Engineer: The target is an ImmA/IrrE family metallo-endopeptidase from Comamonadaceae, possibly just one domain of it: MSQPLHEGFPVAPLSRARIRAAAVHARRILELPDGRINIPRLLDKLSQYGIHYDVFDQKSEPVPREVEACYVPEDRTLYIRDTVHAEMEKGGNRSRFTFGHELGHAVLAHRRTLNRQSGSTIPIYCGSEWQANCFAAEFIMPLTEITKFNLYSVDAIAEHFGVSPAAAGFRLDDLTKKGEIRKKP
The starting design is a 63-residue minibinder: MSEEEAIAEFAVDQMYIVAMEAPKIFLLAAAIFKDDPEYQELLRRLAEKYKDNERLREILREV
Where do they meet?

Analyst: The site spans target helix residues, including R18, A22, H25, Y49, V107 and L108, strand residues Y71 and R76, and loop residues such as P13, G50, I51, A109, R111 and T113. All structures and effects here are predictions, with no binding measurements behind them.

Engineer: Take the starting design as the reference, meaning the best so far. What happens with I7L, E21G and L28I in the binder?

Analyst: This mutant is predicted to be severely damaging, with no reliable binding pose. In the reference, I7 rests on target P13 and L28 on target Y49, while E21 forms a salt bridge with target R111 and a backbone hydrogen bond to target R76. Glycine removes the charge and may loosen helix 1, but the three replacements cannot be separated.

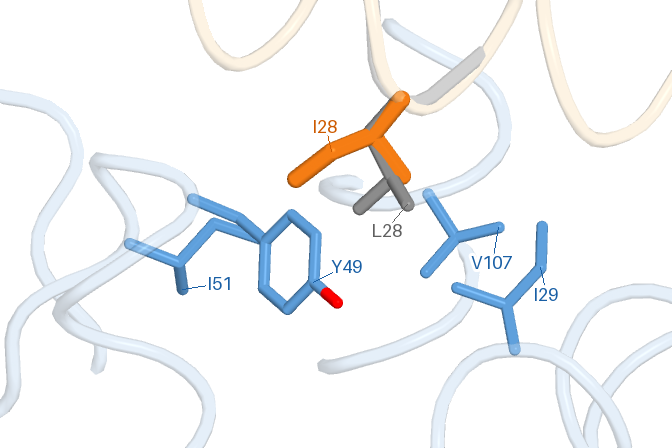
L28I, with the mutant laid onto the earlier pose near target I29, Y49, I51 and V107; the old side chain is gray, the new one orange and target residues blue. Dashes in these pictures mark polar contacts in a single prediction; the text counts only contacts that most of the models share.

Engineer: And I25V alone?

Analyst: It is computed to be strongly unfavorable. I25, in helix 2, packs against target G50, I51, R76 and A109, whereas the valine mutant has no dependable pose. One carbon shorter, valine probably underfills that space.

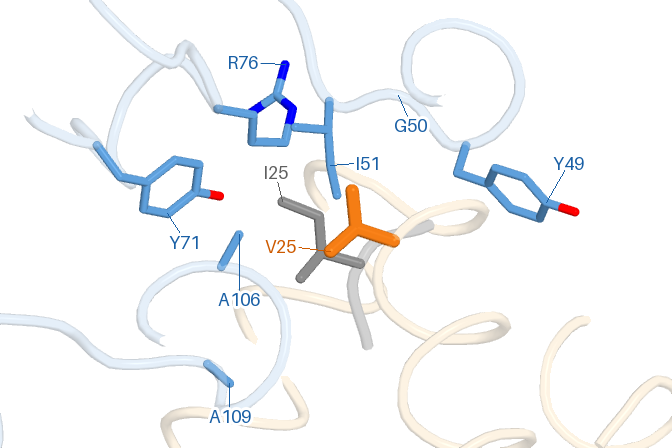
I25V beside target G50, I51, R76 and A109.

Engineer: What about Q14N in helix 1?

Analyst: The replacement is predicted to be highly damaging. Q14 hydrogen-bonds to target T113 and the backbone of target R111. Asparagine keeps the amide but may not reach those partners, and no convincing complex emerges.

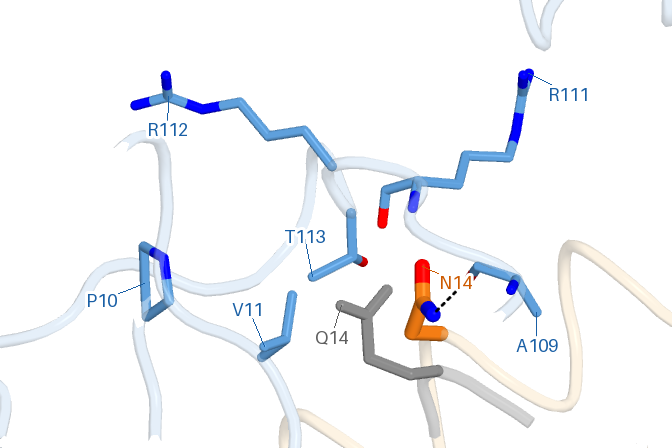
Q14N near target A109, R111 and T113.

Engineer: How does F33L fare?

Analyst: It is computed to be very unfavorable, leaving the pose uncertain. The F33 ring in helix 2 sits against target L14, A22 and L108. Leucine is also hydrophobic, so the likely problem is its smaller size and different shape.

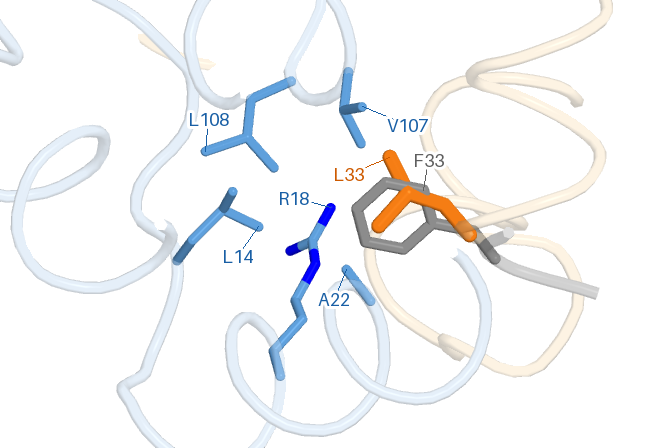
F33L among target L14, A22 and L108.

Engineer: Suppose K24G, L28N and E38W come together.

Analyst: The combination is predicted to be severely damaging, and cannot be placed with confidence. It removes K24's packing on target Y49 and G50, puts a polar group where L28 meets Y49, and gives up E38's salt bridge to target R18. Any of these could contribute.

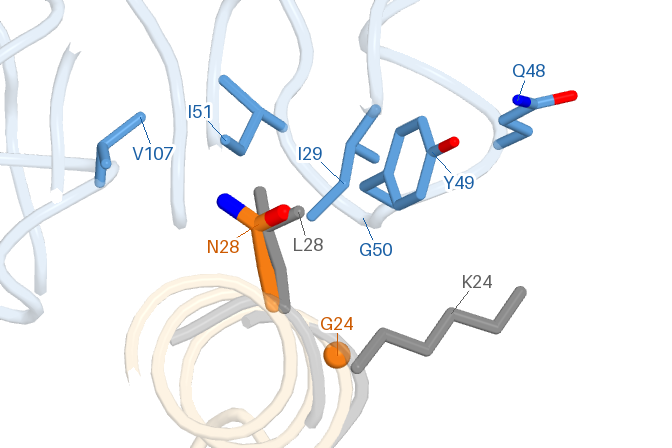
L28N and K24G, with the mutant laid onto the earlier pose near target Y49, G50 and I51.

Engineer: What about Q14N with A29N and Q40R?

Analyst: This mutant is computed to be strongly favorable and becomes the reference. Binder A29 only grazes target V107 and A109, but N29 hydrogen-bonds to the V107 backbone and packs on A109. N14 loses the glutamine's hydrogen bonds, and position 40 has no lasting target contact with either residue. Since Q14N alone is damaging, the gain probably depends on its companions. N29 is the natural candidate, although no mutant isolates A29N.

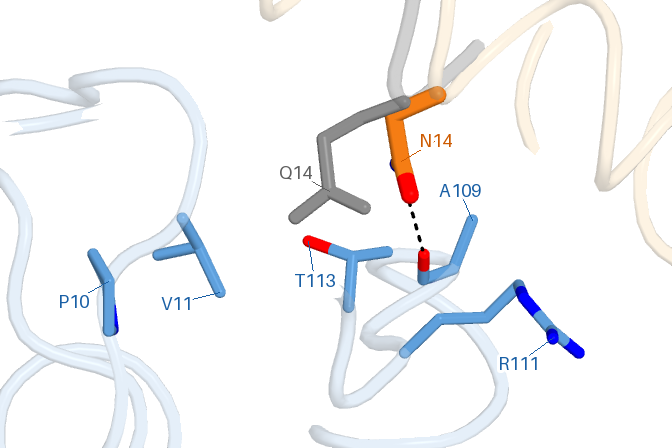
Q14N near target A109, R111 and T113.

Engineer: How does I25V behave in this background?

Analyst: The predicted effect is heavily damaging. Here I25 packs on target G50, I51 and R76. Valine meets R76 and A109 but loses G50 and I51, which suggests that the extra carbon is needed to reach that loop.

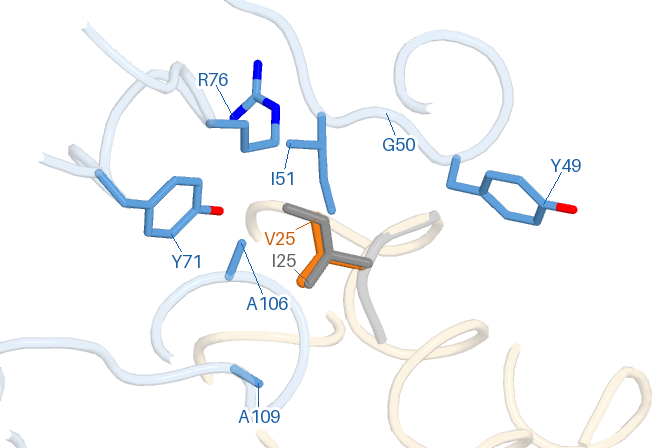
I25V beside target G50, I51, R76 and A109.

Engineer: And N29L?

Analyst: It is computed to be strongly unfavorable, with no trustworthy pose. Leucine is similar to asparagine in size but cannot make its side-chain hydrogen bond to the target V107 backbone. That supports the inference that this spot wants a polar partner.

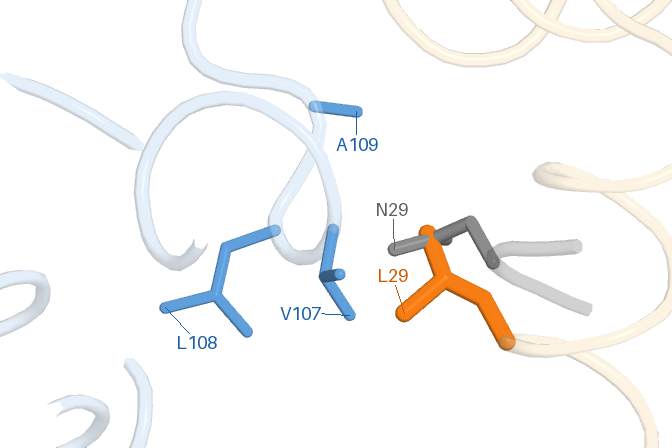
N29L next to target V107, L108 and A109.

Engineer: What does F10I do?

Analyst: It is predicted to be clearly advantageous, and is carried into the reference. F10, in helix 1, packs on target P10, V11, A12 and R116, while I10 merely brushes target T113. Elsewhere, binder L28 gains packing on target I29. The local contacts do not explain the improvement, though losing the ring may let the binder settle differently.

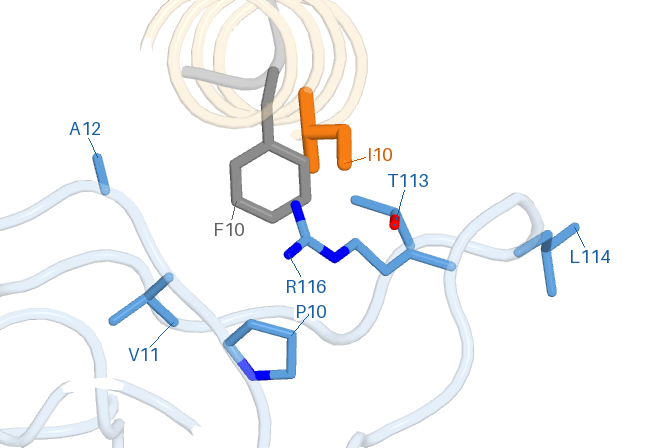
F10I near target P10, V11, A12, T113 and R116.

Engineer: With I10 in place, what about I25V?

Analyst: Once more it is computed to be very unfavorable. Valine retains only target R76, losing G50 and I51. Insufficient reach fits the result in all three backgrounds.

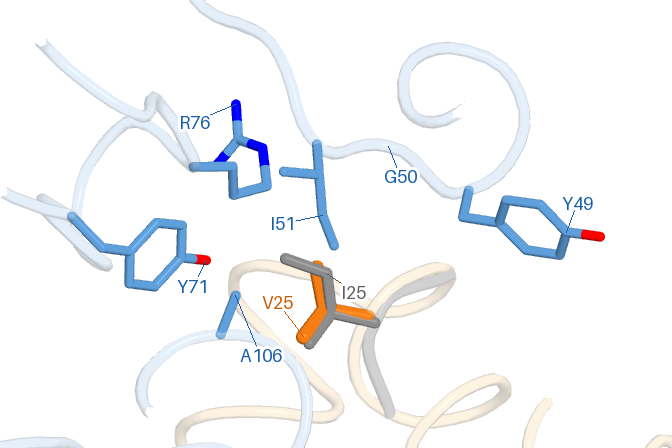
I25V beside target G50, I51 and R76.

Engineer: Consider E3F, K34L and Y39W.

Analyst: Together they are predicted to be severely damaging, and the pose becomes unreliable. E3 has no persistent target contact, K34 just skims target H25, and Y39 skims target R18. Such light contacts do not explain the loss. Added hydrophobic bulk might disturb the binder itself.

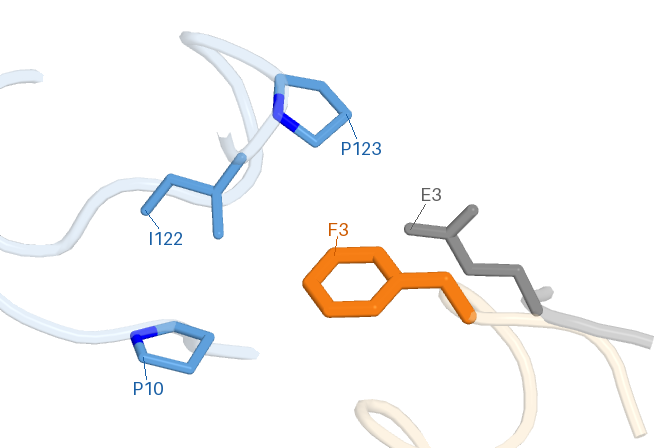
E3F near target P10, I122 and P123.

Engineer: And N53S?

Analyst: It is predicted to be tolerated, with essentially no change, so the reference stays. Neither side chain in this binder loop makes steady contact with the target.

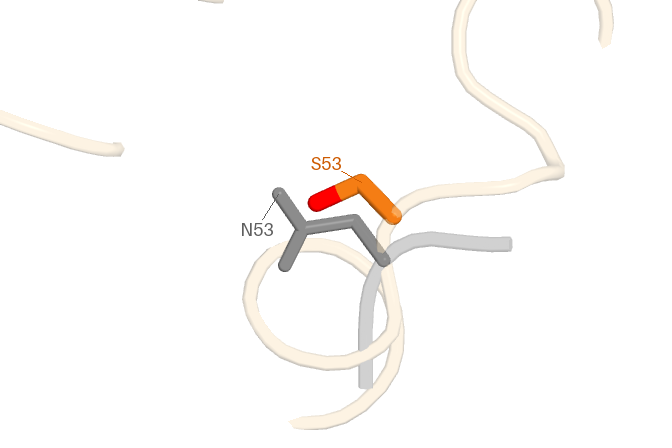
N53S, with no target residue close enough to be drawn.

Engineer: What comes of A8V, I10R and K24G?

Analyst: The mutant is computed to be plainly unfavorable. Position 8 stays off the interface, and R10 packs on target T113. G24 gives up the lysine's packing on target Y49 and G50, barely reaching Y49. Binder I25 gains a backbone-to-backbone hydrogen bond with Y49, but binder L28 loses target I29. Poorer helix 2 packing may outweigh the gains, though no single replacement can be blamed.

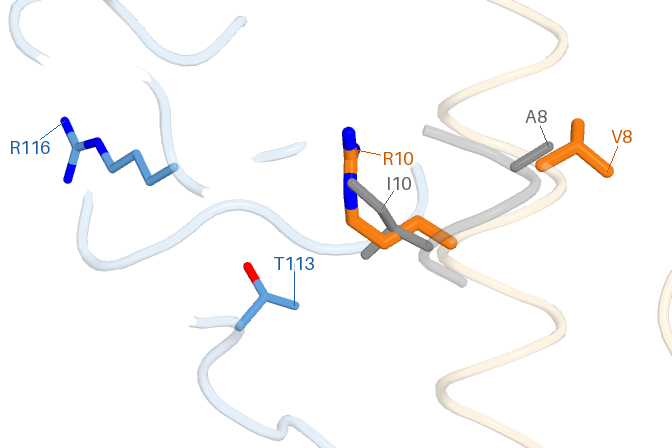
I10R and A8V, with target T113 and R116.

Engineer: How about I32L?

Analyst: That replacement is predicted to be highly damaging. Both residues pack on target A22, H25, A26 and V107 and keep a backbone hydrogen bond to H25, so the contacts offer no explanation. Isoleucine's branching may simply fit this surface better.

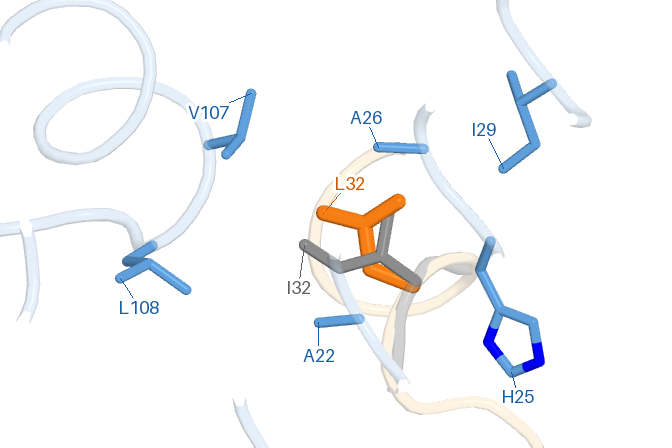
I32L against target A22, H25, A26 and V107.

Engineer: What about E3D, A6M and A11G?

Analyst: The set is computed to be strongly unfavorable. Position 3 remains without steady contact, M6 grazes target Q117, and G11 grazes target A12 as the alanine does. Binder I7 gains packing on target C126, and binder N14 gains packing and a hydrogen bond to the backbone at target R111. Those gains leave the result unexplained; glycine destabilizing helix 1 is one possibility.

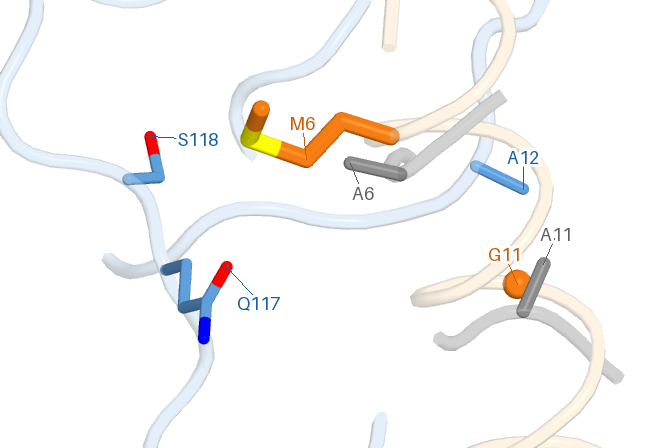
A6M and A11G near target A12, Q117 and S118.

Engineer: And K51S?

Analyst: It is computed to be about neutral, and the reference is unchanged. Neither lysine nor serine at this binder loop position engages the target steadily.

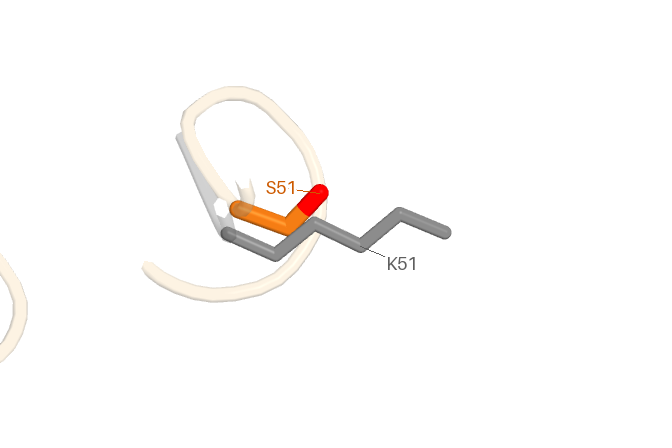
K51S, with no target residue near enough to be drawn.

Engineer: Which design comes out best overall?

Analyst: The one carrying F10I, Q14N, A29N and Q40R, predicted to be highly advantageous over the start, with a confidently modelled interface: MSEEEAIAEIAVDNMYIVAMEAPKIFLLNAAIFKDDPEYRELLRRLAEKYKDNERLREILREV

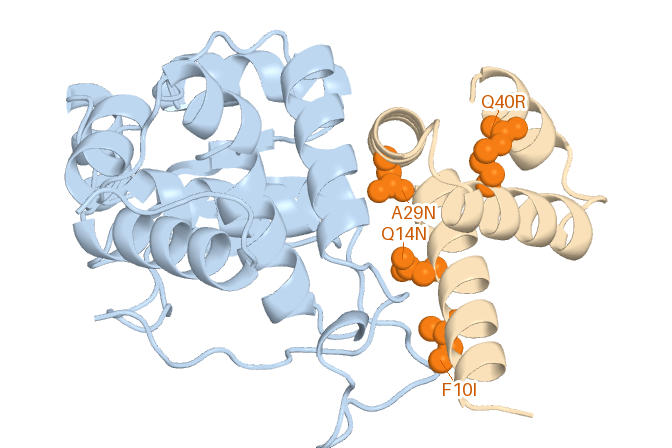
The final complex, with the target pale blue, the binder pale orange and side chains that differ from the start as orange spheres.

Engineer: So what does this target want from a binder?

Analyst: The predictions favor a closely fitted helix 2. That means isoleucine at 25 to reach target G50 and I51, isoleucine at 32 against target A22, H25, A26 and V107, and phenylalanine at 33 against target L14, A22 and L108. Position 29 suits asparagine, which can hydrogen-bond to the target V107 backbone. In helix 1, isoleucine is preferred to phenylalanine at 10, while N14 succeeds only alongside N29 and R40.

The best model also packs binder K24 and L28 on target Y49, and pairs acidic side chains with target arginines: E21 with R111, and D36 and E38 with R18. None of these is tested singly. The predictions argue against even conservative swaps at 25, 32 and 33, and against leucine at 29. Glycine in the helices and extra hydrophobic bulk at the edges deserve caution, though both appear only in combinations. Loop positions 51 and 53 accept serine with no predicted benefit.